Substitutions in a nanobody directed at a DUF6894 protein

The target was a DUF6894 domain-containing protein from Aureimonas sp. Leaf454, and the sequence used may represent a single domain of it. The binding site spanned helical, strand and loop segments, combining acidic, basic and hydrophobic side chains. The binder was a 120-residue nanobody (VHH).

Target sequence: MPRYFFHVVSTTGTVHDPEGSELADLDAALDEAIENARDAMSRSISRGHDVSRRDAIRICDEGGLVLRVVPYTDAILSDGD

Starting nanobody: QVKLQQSGGGLVQPGGSLRLSCAASESISSAFAIGWYRQAPGNQRELVATIFISGSTYYADSVKGRFTISRDNAKNTVYLQMNNLEPGDTAVYYCNLIIHRRGERSPSYWGQGTQVTVSS

Predicted starting complex, target first:
């Protein structure tokens, strides 16, 4: 299975995913990134912080090519059907 | 199934402009993202620009300031305005529509491709 990397880009820098995840395809990687963004925002709220609305996840391949982008705000707005 | 019909490509001189269109067979107002990719012969398909459900946008560094993505929900159409074109922009351009579905794989759909050629 392909390996995808989920780097978190913010206004202050990038938190790199050092390990990546093996997933079936890019559509599966999108689903993972949306869940990761939602989980991160939920944890921020639980600690009494505002959500990181300017953050985004960049889904990259092993070579660093950007394949898709998931802004945190769009992760909470997306609800298919 | 969502069908995407592309138009607007062609041959243009360096410095010229083109507008690509991508018309969807269904409503795009709730799509997670609609974007443009391009592929030159022998290369991988690269992400060019995306417009998200919130209206926010992403641009690859190689096209920032020259390309503008926009959407018209009433016409179910996404546009890529390409200005100040360079020979390096020569590629087949594909639109891609992403529907996020909770609990299932999120399907994505591709247009048929539109050739853009920048040559003197």
């Amino acid at each position: 299975m392909p390996r995808y990397f989920f780097h978190v880009v913010s206004t202050t820098g990038t938190v790199h995913d050092p390990e990546g995840s093996e997933l079936a395809d890019l559509d599966a990687a999108l689903d993972e990134a949306i869940e990761n963004a939602r989980d991160a925002m939920s944890r921020s709220i639980s600690r009494g912080h505002d959500v990181s609305r300017r953050d985004a996840i960049r889904i990259c391949d092993e070579g660093g090519l950007v394949l898709r982008v998931v802004p945190y705000t769009d992760a909470i707005l997306s609800d298919g059907d | 199934q969502v069908k995407l019909q592309q138009s607007g490509g062609g041959l243009v001189q360096p410095g010229g402009s083109l507008r690509l269109s991508c018309a969807a067979s269904e409503s795009i107002s709730s799509a997670f993202a609609i974007g443009w990719y391009r592929q030159a012969p022998g290369n991988q398909r690269e992400l060019v620009a995306t417009i998200f459900i919130s209206g926010s946008t992403y641009y690859a560094d190689s096209v920032k300031g020259r390309f503008t993505i926009s959407r018209d929900n009433a016409k179910n159409t996404v546009y890529l305005q390409m200005n100040n074109l360079e020979p390096g922009d020569t590629a087949v351009y594909y639109c891609n529509l992403i529907i996020h579905r909770r609990g299932e794989r999120s399907p994505s759909y591709w247009g048929q491709g539109t050739q853009v050629t920048v040559s003197s």

Residues were numbered sequentially along each chain, without an antibody numbering scheme. Binding was never measured; all structures and outcomes were computed predictions. Each variant was built on, and compared with, the best design up to that point, termed the current lead.

1. The calculations for A33S/P107L pointed to a probable gain in affinity over the starting design. Binder position 33, in CDR1, had no persistent target contact as either alanine or serine, and position 107, in CDR3, only grazed target D27 before and after. Elsewhere, binder I98 gained contact with target L30, and binder R101 with target D81. The benefit may therefore have been indirect, perhaps through release of the proline's backbone constraint, although neither substitution was tested alone. Both were carried forward.

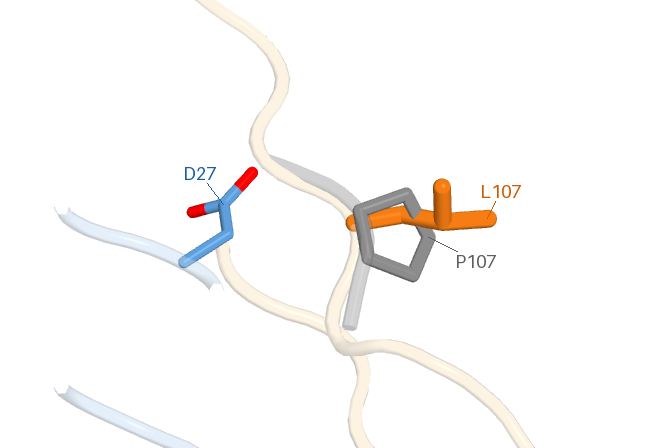
P107L is shown near target D27, with the old side chain in gray, the new one in orange and target residues in blue. The close-ups each come from a single predicted structure, whose polar contacts are dashed; the text goes by what most predictions agree on, which may be fewer bonds.

2. Our calculations indicated that F52W disfavored complex formation. In CDR2, the phenylalanine lay against target V69, P71 and D74; tryptophan kept these contacts and added a hydrogen bond to the V69 backbone. However, binder F32 lost target V70, and binder I53 lost its packing and backbone hydrogen bond with target D74. The larger ring seemed to gain its bond by displacing its neighbors, and F52 was retained.

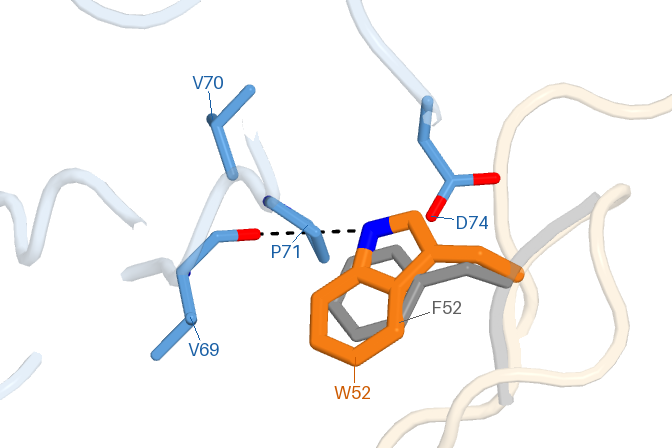
F52W is shown with target V69, V70, P71 and D74.

3. As modelled, S56Y/Y58L was a large loss for binding. In CDR2, position 56 exchanged a hydrogen bond to target D74 for packing against target P71, while leucine at 58 still reached target V69. Binder Y37 gained a hydrogen bond to target R68, but binder F32, L47 and R101 lost target L30, R68 and D81, respectively. These scattered changes suggested a shift across the interface that could not be assigned to either substitution. Neither was kept.

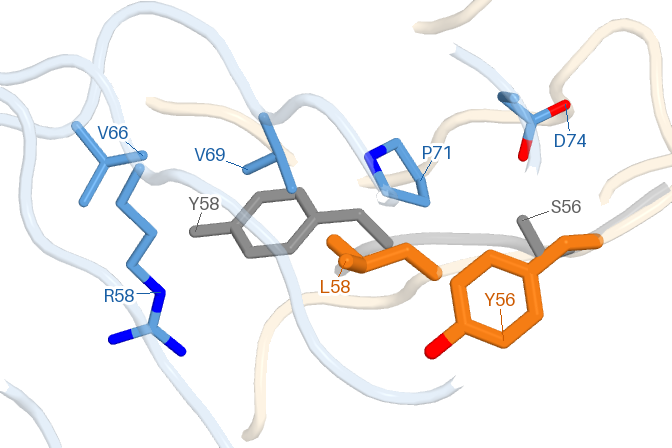
S56Y/Y58L is shown with target R58, V66, V69, P71 and D74.

4. With R101K, predicted binding was comparable to that of the current lead. Lysine at this CDR3 position rested against target D81 as arginine had. Since the charge was conserved, the result suggested that the guanidinium group offered nothing special here. The current lead was unchanged.

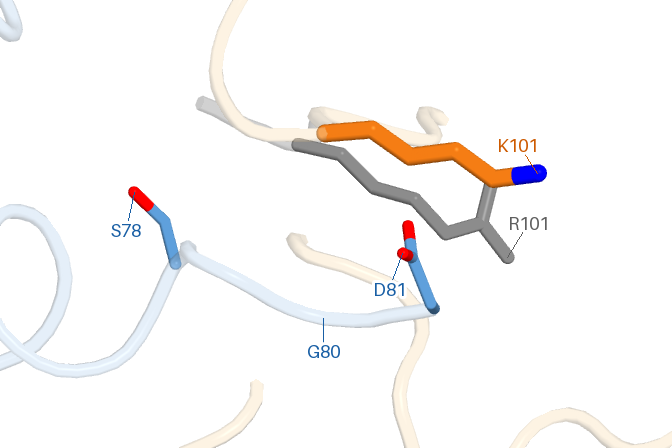
R101K is shown with target S78, G80 and D81.

5. Applied to this binder, Y58H/R102W was predicted to be detrimental. Histidine preserved the contact with target V69. Binder R102, in CDR3, had formed a salt bridge with target D79 while lying close to the like-charged target R38; tryptophan settled against R38, removing both the repulsion and the salt bridge. Binder I53 also lost its backbone hydrogen bond to target D74, and binder R101 lost target D81. Either substitution could have been responsible, and both were discarded.

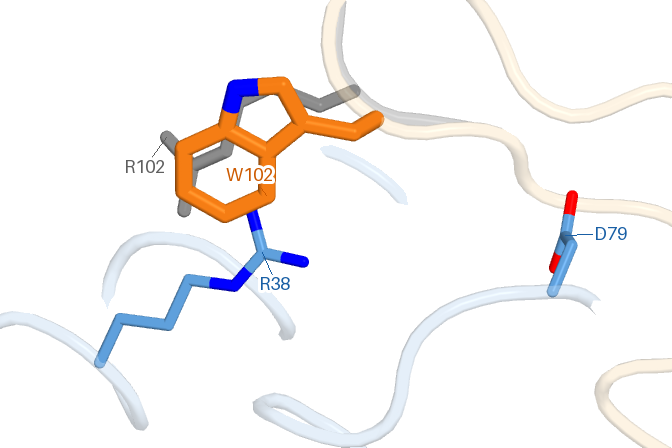
R102W is shown with target R38 and D79.

6. All told, the F52I/S54A variant was expected to bind far more weakly. The model could not place it reliably, so its contacts were unknown. In the current lead, binder F52 covered target V69, P71 and D74, and binder S54, also in CDR2, hydrogen-bonded to D74 through both backbone and side chain. Removing the ring and the hydroxyl together plausibly undermined this patch, and the variant was dropped.

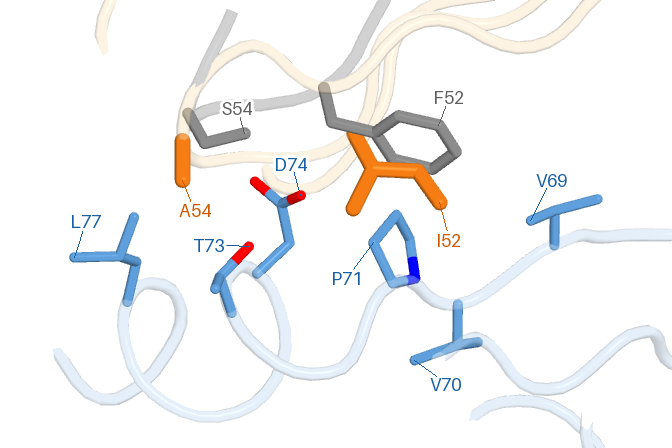
F52I/S54A is shown laid onto the earlier design's pose, with target V69, V70, P71, T73, D74 and L77.

7. For S54H/R102Q, the predictions suggested a probable loss in affinity. Histidine still hydrogen-bonded to target D74, but the backbone bond from position 54 disappeared, as did the contacts of binder I53 with D74 and of binder F32 with target S78. Glutamine at 102 lay against target L77, without the salt bridge to target D79. A bulkier residue at 54 may have held CDR2 away from the aspartate, though the two effects were not separated. Neither substitution was retained.

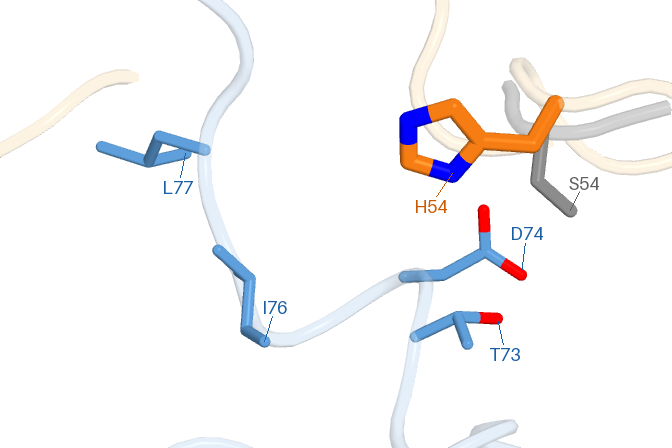
S54H is shown with target T73, D74, I76 and L77.

8. Our calculations indicated that S54Y/S106D strongly disfavored complex formation, and the variant was set aside. No dependable binding geometry emerged. Binder S106, in CDR3, had hydrogen-bonded to target D31 through backbone and side chain, much as binder S54 did to target D74. Aspartate at 106 would be expected to repel D31 and the nearby target D27, while tyrosine at 54 might be too large to fit.

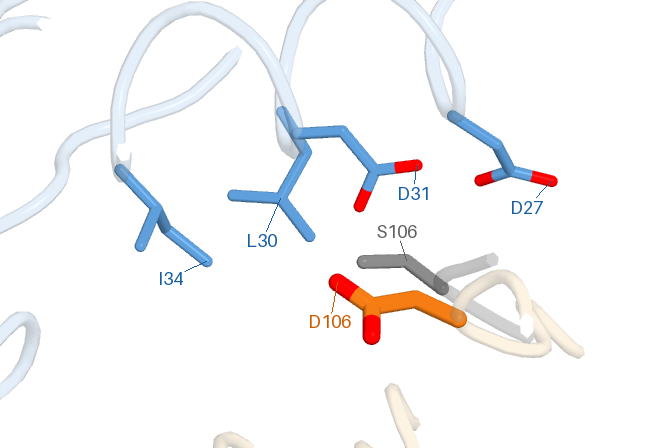
S106D is shown with target D27, L30, D31 and I34.

9. By the model's account, S54N/S106Y was a major loss for binding. Its placement on the target was again uncertain. Both new side chains could donate hydrogen bonds and neither carried a charge, so repulsion could not explain this result. The compactness of serine may have mattered at one or both positions, allowing backbone and hydroxyl to reach the same target aspartate. Both serines were kept.

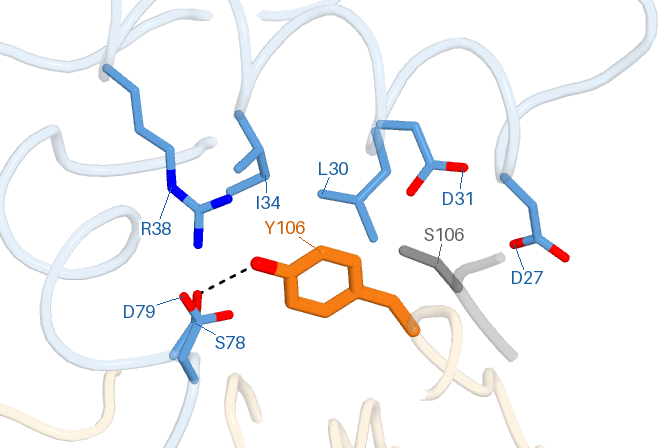
S106Y is shown with target D27, L30, D31, I34, R38, S78 and D79.

10. With F32V/S106T, binding was predicted to be much poorer, and the current lead stood. The variant had no well-defined position on the target. Binder F32, in CDR1, had occupied a largely hydrophobic patch around target L30, I34 and V70, which valine was probably too short to fill. Threonine preserved the hydroxyl at 106 but added a methyl branch near target D31; its separate effect was unknown.

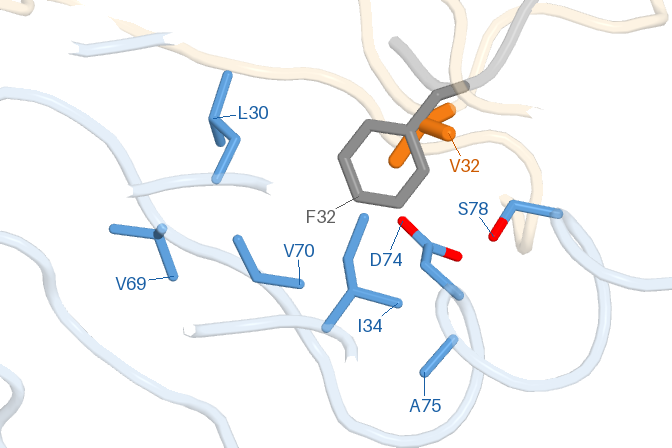
F32V is shown with target L30, I34, V69, V70, D74, A75 and S78.

11. Applied to the current lead, F52H/Y58D was predicted to be highly detrimental and was not adopted. The complex was too uncertain for contacts to be assigned. Both original aromatic residues had lain against target V69, and polar or charged replacements would be expected to cover this hydrophobic strand residue poorly.

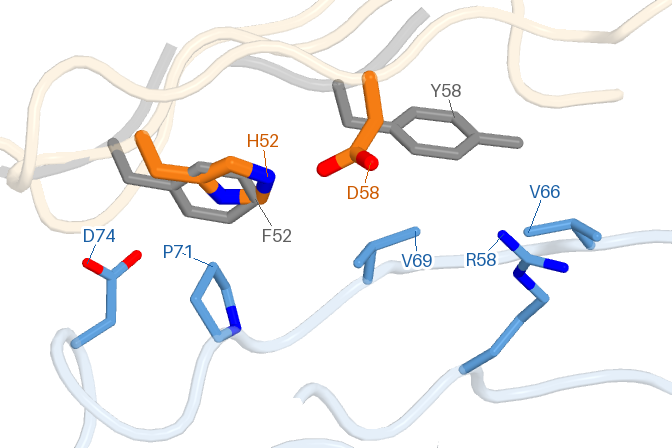
F52H/Y58D is shown with target R58, V66, V69, P71 and D74.

12. Overall, the R102D/S108Q variant was computed to bind more weakly. Charge reversal at 102 replaced the salt bridge to target D79 with one to target R38, and glutamine at 108, in CDR3, kept the hydrogen bonds to target D27 and R68. Although these changes looked reasonable locally, binder I53 lost its packing against target D74, binder S56 its hydrogen bond to D74, and binder R101 its contact with target D81. The new salt bridge apparently did not compensate, and the variant was rejected.

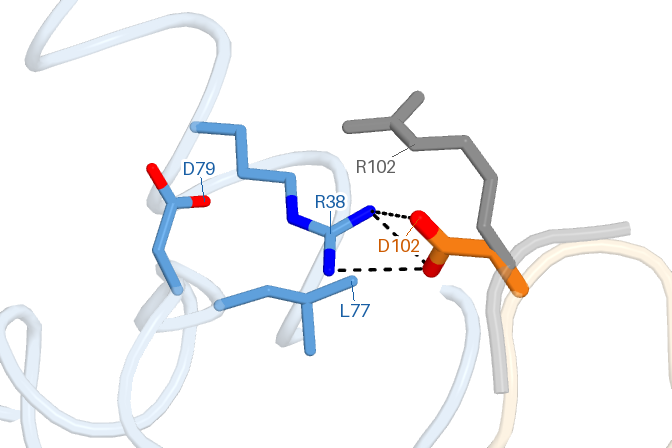
R102D is shown with target R38, L77 and D79.

13. The calculations for I53R/R101K pointed to a probable gain in affinity. The contacts did not explain it: in CDR2, I53 had packed against target D74 and L77 and made a backbone hydrogen bond to D74, whereas arginine only brushed D74, L77 and D81. Binder K101 made marginal contact with target D81, and binder S56 lost its bond to D74. Because R101K alone had been neutral, I53R was the likelier cause, possibly through attraction to this acidic region. Both substitutions entered the current lead.

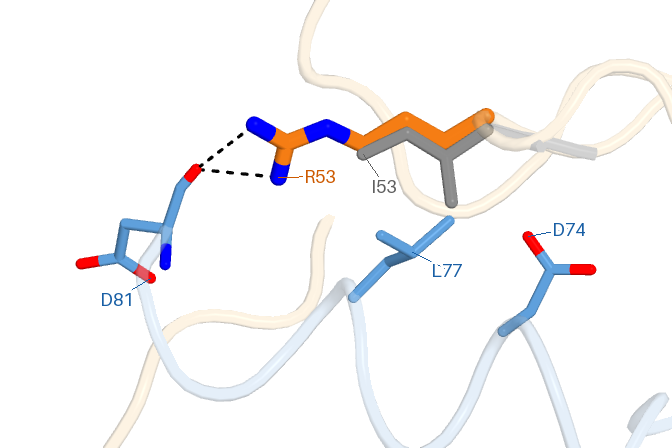
I53R is shown with target D74, L77 and D81.

14. Our calculations indicated that L107R favored complex formation. Like leucine, arginine made only glancing contact with target D27, but the adjacent binder S108 gained a backbone hydrogen bond to that aspartate. A positive charge near the acidic helix may have drawn CDR3 closer without forming a persistent salt bridge. The substitution was carried forward.

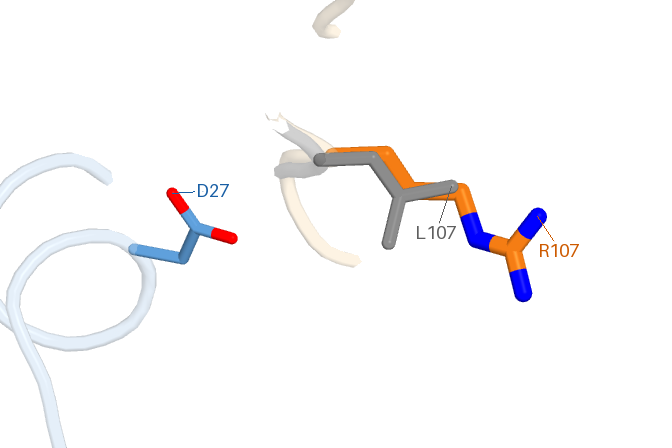
L107R is shown with target D27.

15. As modelled, F32L was a large loss for binding. Leucine kept the contact with target D74 but no longer reached target L30, I34 or V70. Binder S54 also lost its hydrogen bonds to D74, and framework residue Q44 lost target L65, although binder R53 gained a hydrogen bond to the backbone of target I76. Hydrophobicity alone thus seemed insufficient, and the reach of the phenyl ring probably helped seat the whole binder. F32 was retained.

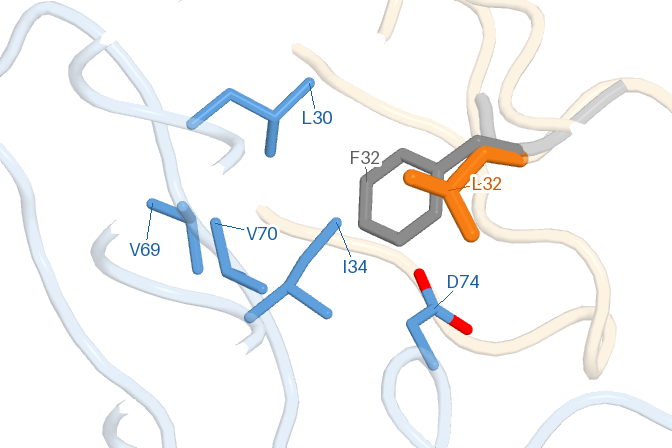
F32L is shown with target L30, I34, V69, V70 and D74.

16. With F52R, predicted binding was much poorer, and the substitution was discarded. No reliable arrangement of the complex was obtained. Although target D74 was nearby, a flexible, charged side chain was presumably a poor replacement for a ring lying against target V69 and P71. Positive charge was therefore not favored everywhere on this acidic target.

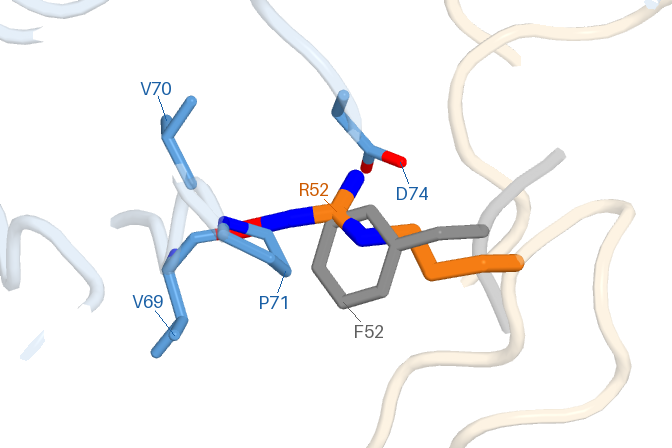
F52R is shown with target V69, V70, P71 and D74.

17. Applied to this binder, Y58V was predicted to be detrimental. Valine still touched target V69, but binder F32 lost target V70, binder Q44 lost target L65, and binder R102 lost a contact it had by then formed with target L77. The broad tyrosine ring may have steadied the binder's orientation, consistent with the poorer predictions for the paired variants carrying leucine, histidine or aspartate here. Y58 was kept.

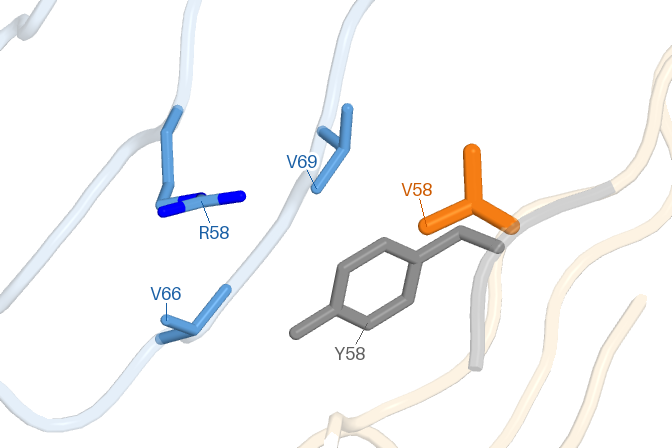
Y58V is shown with target R58, V66 and V69.

18. All told, the F32N/R53H variant was expected to bind far more weakly and was not retained. The model could not settle on a trustworthy complex. Asparagine put a short, polar side chain where phenylalanine had covered target L30, I34 and V70, while histidine largely removed the charge at 53, which had lain loosely near target D74, S78 and D79. Given the F32L result, losing the ring may have been sufficient.

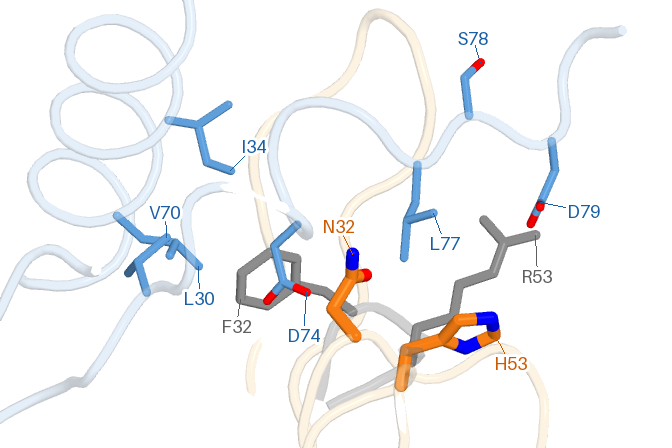
F32N/R53H is shown with target L30, I34, V70, D74, L77, S78 and D79.

The best design overall was variant 14, which differed from the start by A33S/I53R/R101K/P107R. It was predicted to bind far better than the starting nanobody, and its interface was modelled with confidence.

Final nanobody: QVKLQQSGGGLVQPGGSLRLSCAASESISSAFSIGWYRQAPGNQRELVATIFRSGSTYYADSVKGRFTISRDNAKNTVYLQMNNLEPGDTAVYYCNLIIHKRGERSRSYWGQGTQVTVSS

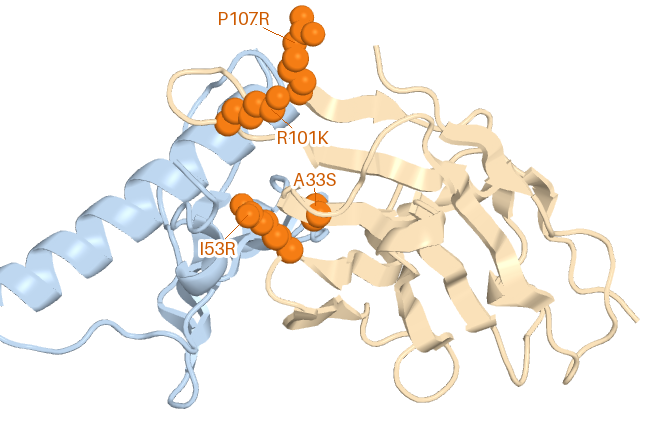
The whole final complex is shown with the target in pale blue, the binder in pale orange and the side chains that differ from the start as orange spheres.

The predictions favored an aromatic core flanked by small hydrogen-bond donors. Phenylalanine was preferred at binder position 32, against target L30, I34 and V70, and at 52, against target V69 and P71, with tyrosine at 58 also covering V69. Serines at binder positions 54 and 106 engaged target D74 and D31 through both backbone and side chain; every variant replacing either fared worse, although always alongside another substitution. Binder S108 bonded to target D27 and R68, and binder H100 to target D31. Binder I98 and framework residues Y37, Q44 and L47 completed the interface, mainly along target L65, L67 and R68, but were not varied.

Improvements arose at the margins, where the predictions favored arginine at binder position 107 and probably at 53, near target aspartates. Lysine and arginine appeared interchangeable at 101, and no variant replacing R102 improved on the current lead. The predictions argued against shrinking the aromatic residues, enlarging or charging position 52, and placing bulk or negative charge at the serines facing target D31 and D74. A new hydrogen bond or salt bridge did not assure a predicted gain when established contacts were lost elsewhere.